Substitutions in a nanobody designed against UPF0291 protein GX270_02075

The target is the bacterial UPF0291 protein GX270_02075: MDKSKIDRINELSKKSKTTGLTPAEKQEQQELRSEYIKSFRSNLKSTLDTIVIVDEKGNKSPLKQKSNIAKEKH

The starting nanobody, numbered sequentially along its chain, is: DVQLVESGGGLVQPGGSLRLSCAASGFTDNIAAMGWFRQAPGKEREFIGAIIWSSGITYYAVSEKGRFTISRDNSKNTLYLQMNSLRPEDTAVYYCAAADYSGPGTPNNLFHYWGQGTLVTVSS

Structure prediction before any mutation:
């Protein structure tokens, strides 16, 4: 998730603490948060060993493998 | 900011069970996920599992082999770790961690807030 989207999440979080969010801003926050979660899941897979997903019903499945071969390393 | 406080650690016999709690306080609306780690003496910190705060979907390291269950109570901003069939090799300091939506989402920095840890000792 790029820096501009992270900055926008932070901006909306600060606004929610003061004036609150409009309906449009709340929808934008939900979309950005959903994108953050997708990135978090991908990074969790790439950083850790084999991980098993457990849904609310207790069903276990491996993380779906995505073709994400190029990883940035420093 | 978010503060995390673990509790429920202690001495337990092999084969026993223990439930750890982690209370989150501060601005908890921005929590994306929470997780459990542990560190045994002389070892690197080990991931146990995590929960996506909004959905309740959980992820576990394969090494825990189904003995541990992560859950949460959204109304209390509290994360739980139920540990069953405990063994001496489970002896460690157990850490609660949280990922914040405003934090960097990089592979090397997935969790941004950490508790001070709670000691679990499994010994007869």
């Amino acid at each position: 998730m790029d820096k501009s989207k992270i900055d926008r999440i932070n901006e909306l979080s600060k606004k929610s603490k003061t004036t609150g969010l409009t309906p449009a801003e709340k929808q934008e926050q939900q979309e950005l948060r959903s994108e953050y979660i997708k990135s978090f899941r991908s990074n969790l897979k790439s950083t850790l060993d084999t991980i098993v997903i457990v849904d609310e019903k207790g069903n276990k499945s491996p993380l779906k493998q995505k073709s994400n071969i190029a990883k940035e390393k420093h | 900011d978010v503060q995390l406080v673990e509790s429920g650690g202690g001495l337990v016999q092999p084969g026993g069970s223990l439930r750890l709690s982690c209370a989150a306080s501060g601005f908890t609306d921005n929590i994306a996920a929470m997780g459990w780690f542990r560190q045994a003496p002389g070892k690197e910190r080990e991931f146990i599992g995590a929960i996506i705060w909004s959905s309740g979907i959980t992820y576990y390291a394969v090494s825990e082999k189904g003995r541990f269950t992560i859950s949460r109570d959204n109304s209390k901003n509290t994360l739980y770790l139920q540990m069953n069939s405990l063994r001496p090799e489970d002896t460690a300091v157990y850490y609660c961690a949280a990922a914040d939506y405003s934090g960097p989402g990089t592979p090397n920095n997935l969790f941004h807030y950490w508790g001070q840890g709670t000691l679990v000792t499994v010994s007869s």

The structures and binding effects described here may be plausible, but all are computed rather than measured.

What does F27V do in the binder's CDR1 loop? In the starting design, which serves as the first template, Phe27 rests against target Lys17.

Result: Predicted affinity is about the same, and Phe27 stays. Valine only grazes Lys17, and binder Ser102 loses its contact with target Asn10, so neither contact seems to contribute much here.

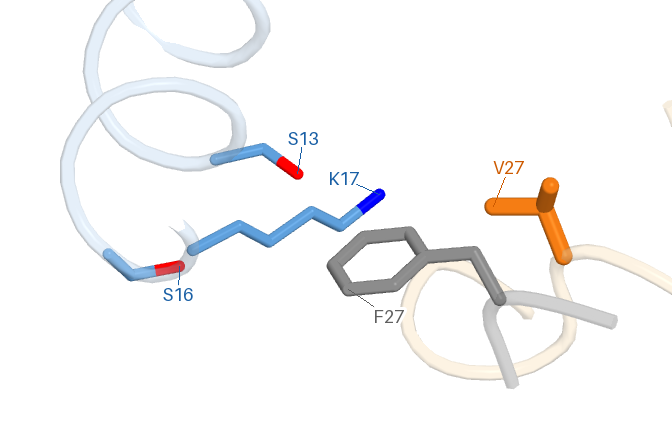
F27V is shown with the old side chain in gray, the new one in orange, and target Ser13, Ser16 and Lys17 in blue. Only one of the repeated predictions is pictured each time, with dashes for its possible hydrogen bonds; a bond that most other predictions lack is treated as absent in the text.

How does N30S fare in the same loop? Binder Asn30 forms a hydrogen bond with target Arg33.

Result: The variant scores about level with the template, which is kept. The shorter serine hardly reaches Arg33, suggesting that this bond is dispensable in the starting design.

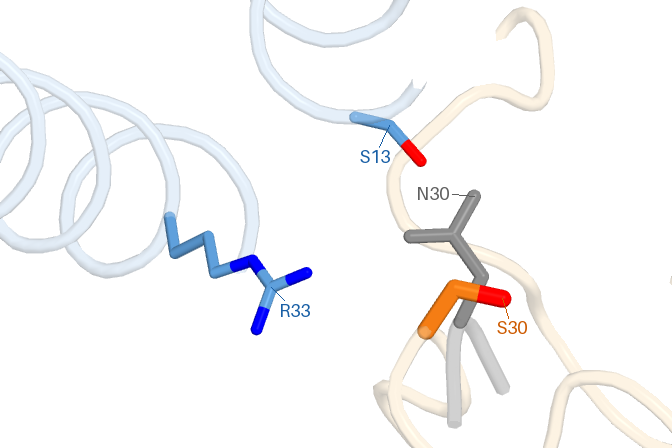
N30S is shown beside target Ser13 and Arg33.

What happens with S102R in CDR3? The binder's small Ser102 lies against target Asn10.

Result: The substitution is predicted to improve binding and enters the template. Arg102 contacts both Asn10 and Ser13 on a target helix, and its backbone hydrogen-bonds to Asn10. The long side chain probably covers more of the helix while positioning the loop for that bond.

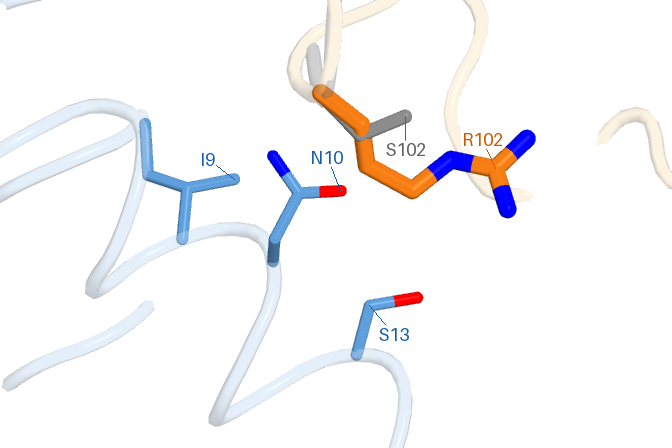
S102R is shown with target Ile9, Asn10 and Ser13, the old binder laid onto the new pose.

What does R102K, which keeps the positive charge, do? Binder Arg102 touches target Asn10 and Ser13 and makes the backbone bond to Asn10.

Result: The modelled interaction gets weaker, so arginine stays. The pose shifts, and lysine still touches Asn10 but loses the bond and the Ser13 contact. Its charge also sits near target Lys17, where repulsion may add to the cost.

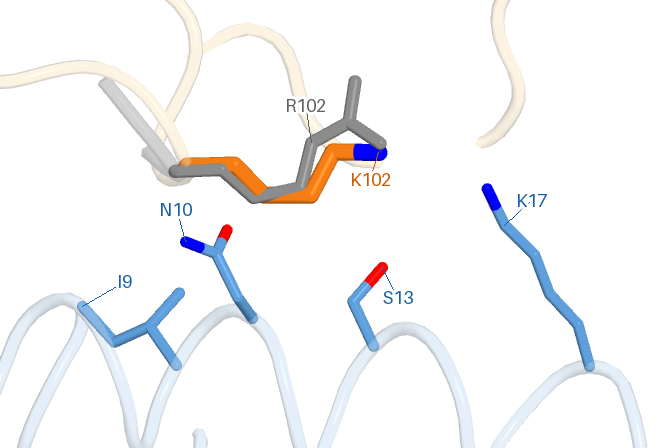
R102K is overlaid near target Ile9, Asn10, Ser13 and Lys17.

How does N30S behave with Arg102 in the binder? In this template, Asn30 hydrogen-bonds to target Ser13 as well as Arg33.

Result: This time the variant scores below the template and is set aside. Serine keeps only a faint contact with Arg33, and binder Pro107 loses a backbone bond to target Thr47. The same substitution probably costs more because Asn30 now bridges separate parts of the target.

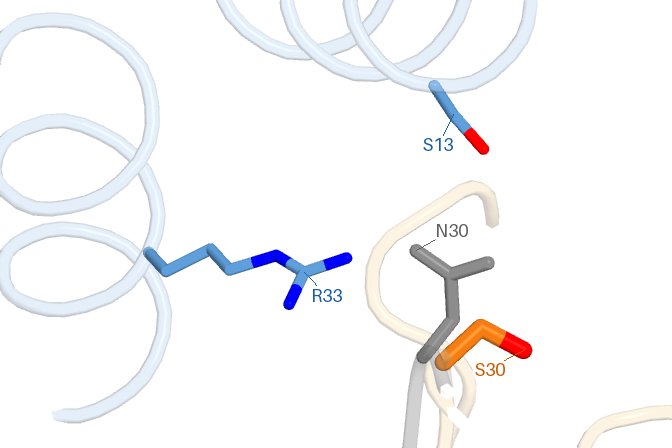
N30S appears with target Ser13 and Arg33.

What is the effect of P107G in CDR3? Binder Pro107 sits against target Asn43, and its backbone bonds to target Thr47.

Result: Predicted affinity is lower, and proline is retained. Glycine scarcely touches Asn43 and lacks the Thr47 bond. Removing the ring likely sacrifices both contact surface and loop stiffness.

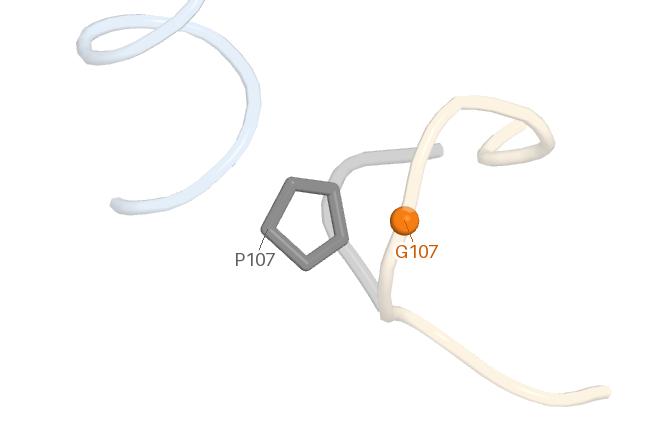
P107G is shown with the old binder laid onto the new pose and no target residue close enough to draw.

What does I52M do in CDR2? Binder Ile52 nestles against the hydrophobic target residues Ile37 and Phe40.

Result: It is predicted to impair binding, so Ile52 remains. Methionine keeps the contact with Phe40 but loses Ile37. Both side chains are nonpolar, which suggests that isoleucine's branched shape is what suits this patch.

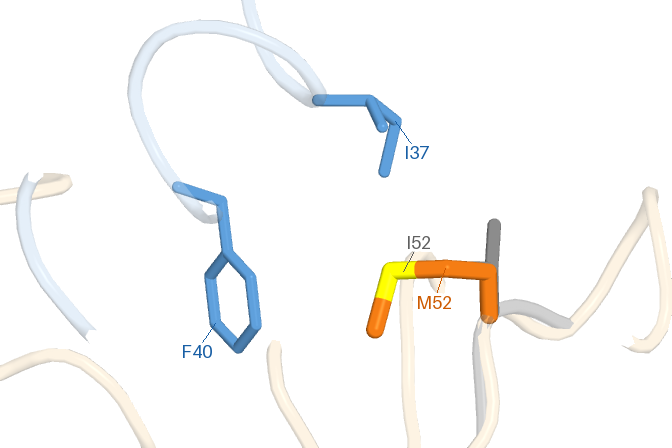
I52M is overlaid beside target Ile37 and Phe40.

How does R102Q, a change to a neutral polar side chain, compare? Binder Arg102 lies along target Asn10 and Ser13, its backbone bonded to Asn10.

Result: The variant scores below the template and is dropped. Glutamine touches both residues and even hydrogen-bonds to Ser13, but the backbone bond to Asn10 is gone. As with lysine, losing that bond or the loop placement behind it may be the cause.

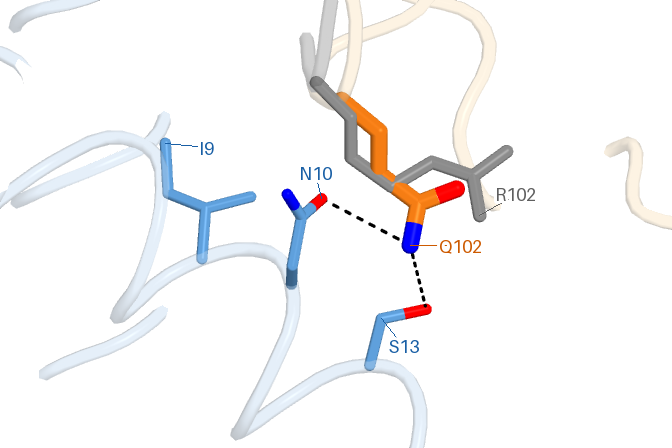
R102Q is overlaid near target Ile9, Asn10 and Ser13.

What happens when N30E adds a negative charge to CDR1? Binder Asn30 links target Ser13 and Arg33 through hydrogen bonds.

Result: The modelled interaction gets weaker, and the template keeps Asn30. Glutamate forms a salt bridge with Arg33, but binder Asp29 trades its backbone bond to Arg33 for a bond to Ser13, and binder Ala99 loses contact with target Phe40. The new charge pair apparently does not repay this rearrangement.

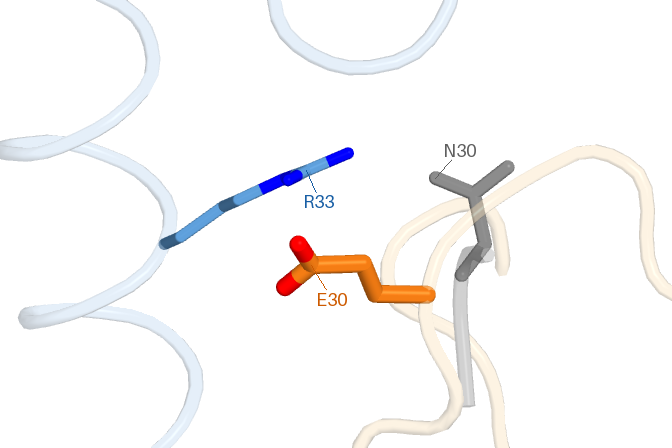
N30E is overlaid next to target Arg33.

What does D100Y do in CDR3? Binder Asp100 hydrogen-bonds to target Tyr36 through its backbone.

Result: Predicted affinity is lower, so aspartate stays. Tyrosine preserves the Tyr36 bond without adding contacts, while binder Arg102 loses its backbone bond to target Asn10. The cost may therefore be indirect, passed along the loop.

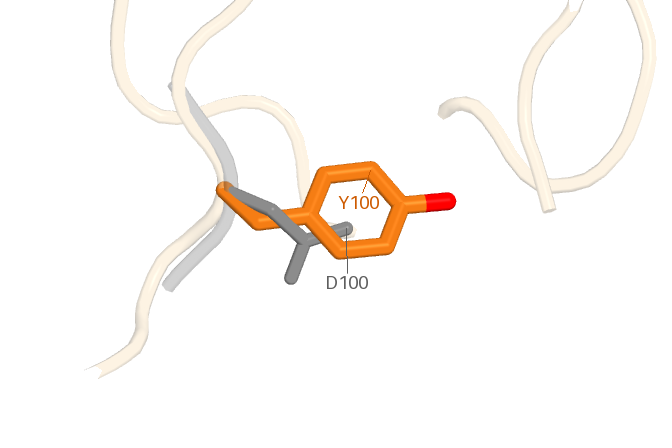
D100Y is shown as an overlay, with no target residue near enough to draw.

How does G103D fare further along CDR3? In the template, binder Gly103 only brushes target Ile6 and Tyr36.

Result: The variant scores above the template and replaces it. The Asp103 backbone bonds to Tyr36, as glycine's did in the starting design, and binder Pro104 now meets target Ile6. The carboxylate has no evident partner, so the benefit may come from restricting a flexible backbone.

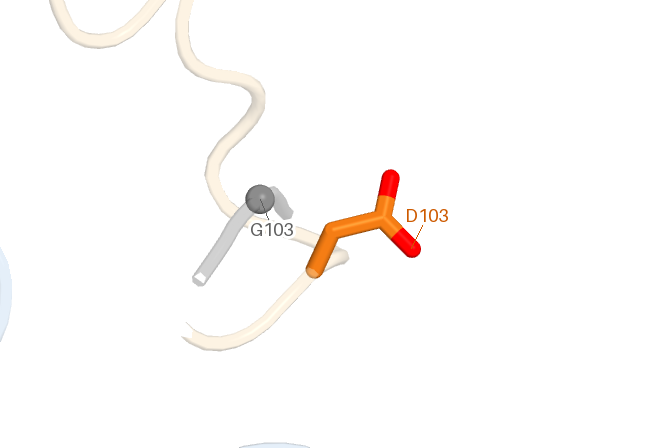
G103D is shown without target residues, none being close enough to draw.

What follows from G105P in the same loop? Binder Gly105 makes only glancing contact with target Tyr36 and Asn43.

Result: The modelled interaction gets stronger, and Pro105 is carried forward. The pose shifts, with proline lying against target Met1, Tyr36 and Phe40 and its backbone bonding to Asn43. Its ring plausibly offers nonpolar surface to the aromatic side chains while stiffening the loop.

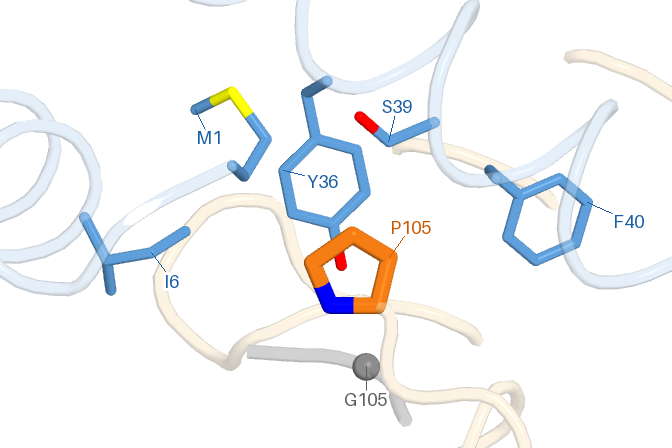
G105P is shown among target Met1, Ile6, Tyr36, Ser39 and Phe40.

What does R102I, a branched nonpolar replacement, do in this template? Binder Arg102 still contacts target Asn10 and Ser13 and keeps its backbone bond to Asn10.

Result: Predicted affinity is far lower, and arginine is retained. Isoleucine touches Asn10 without the bond or the Ser13 contact. The pose shifts, separating binder Thr28 from target Lys17 and binder Pro105 from target Met1. Arg102 thus seems to help seat both CDR1 and CDR3.

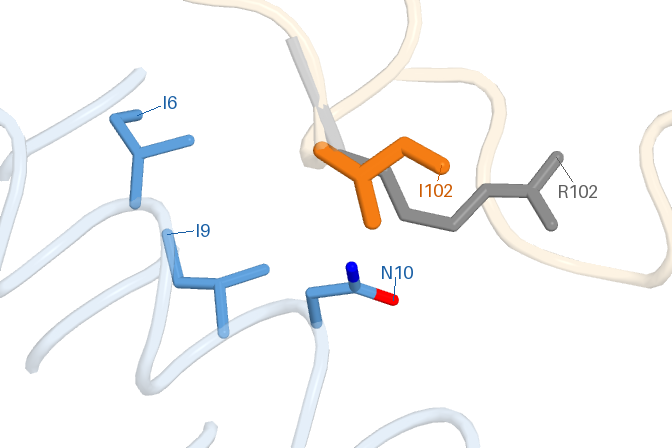
R102I is overlaid near target Ile6, Ile9 and Asn10.

How does T106N compare in CDR3? Binder Thr106 is at the edge of contact with target Asn43.

Result: Predicted binding is essentially unchanged, and the template stands. Asparagine also just skims Asn43. Binder Pro105 gains contact with target Ser39, and binder Val62 with target Ile51. Meanwhile, binder Pro105 and Leu110 leave target Phe40, and Pro105 loses its Asn43 bond. These gains and losses may roughly cancel.

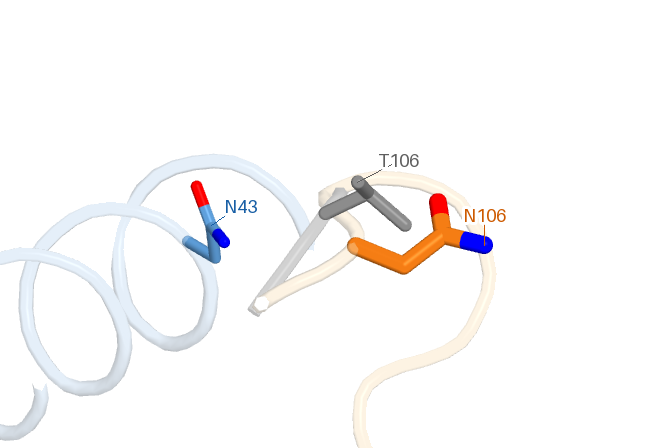
T106N is overlaid beside target Asn43.

What about T106S? It removes a methyl group from binder Thr106, which lightly touches target Asn43.

Result: The variant scores about the same as the template, so Thr106 stays. Serine is just as marginal a contact. In a shifted pose, binder Pro105 trades target Phe40 and the Asn43 bond for Ser39, binder Leu110 reaches target Thr47, and binder Tyr59 leaves target Arg41. Position 106 probably tolerates small polar residues because it contributes little directly.

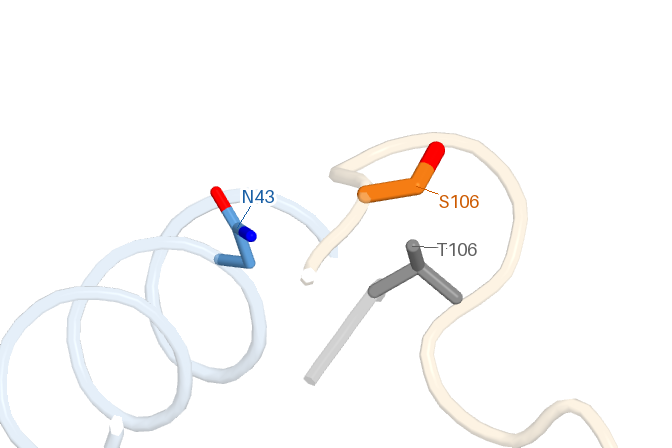
T106S is shown next to target Asn43.

What happens with N30L, a nonpolar replacement of similar size in CDR1? Binder Asn30 hydrogen-bonds to target Ser13 and Arg33.

Result: The substitution is predicted to impair binding and is not kept. Leucine sits loosely near target Ser13, Lys17 and Arg33. Its side chain cannot form hydrogen bonds, which likely makes it a poor match for this polar patch.

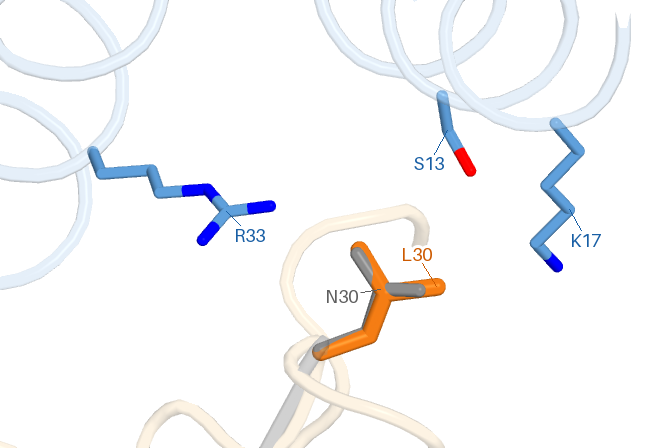
N30L is overlaid among target Ser13, Lys17 and Arg33.

The best design overall carries S102R+G103D+G105P, scores far above the start and has a confidently predicted interface. Its sequence is: DVQLVESGGGLVQPGGSLRLSCAASGFTDNIAAMGWFRQAPGKEREFIGAIIWSSGITYYAVSEKGRFTISRDNSKNTLYLQMNSLRPEDTAVYYCAAADYRDPPTPNNLFHYWGQGTLVTVSS

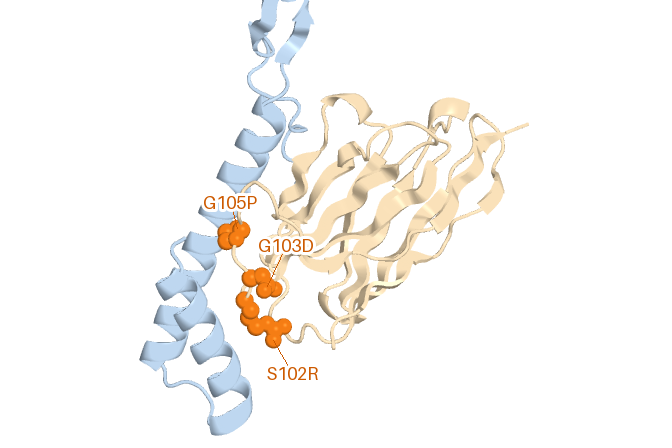
The final complex shows the target in pale blue, the binder in pale orange and the S102R+G103D+G105P side chains as orange spheres.

Against this target, the predictions favor nonpolar cover for the helical face bearing Tyr36, Ile37, Phe40, Leu44 and Leu48. The binder supplies it with Ala32, Ala33, Phe47, Ile52, Ala99, Tyr101, Pro105, Leu110 and Phe111, although of these only positions 52 and 105 are varied here. Branched isoleucine is preferred to methionine at 52, and proline to glycine at 105. Binder Tyr60 and Val62 add backbone pairing, but their target partners change from Val52 and Thr50 at the start to Ala70 and Asn68 at the end, so that pairing is a less certain guide.

On the polar side, the models favor arginine at binder position 102, lying along target Asn10 and Ser13 with its backbone bonded to Asn10, and asparagine at binder position 30, bridging target Ser13 and Arg33. They also favor a CDR3 whose Asp100 and Asp103 present their backbones to target Tyr36, with Pro107 against target Asn43. Binder positions 27 and 106 tolerate the replacements tried. The binder changes to avoid, by these predictions, are glycine at 103, 105 or 107, a bulky tyrosine at 100, and replacements at 30 or 102 that disturb the hydrogen bonds, even when they preserve a charge or add a salt bridge.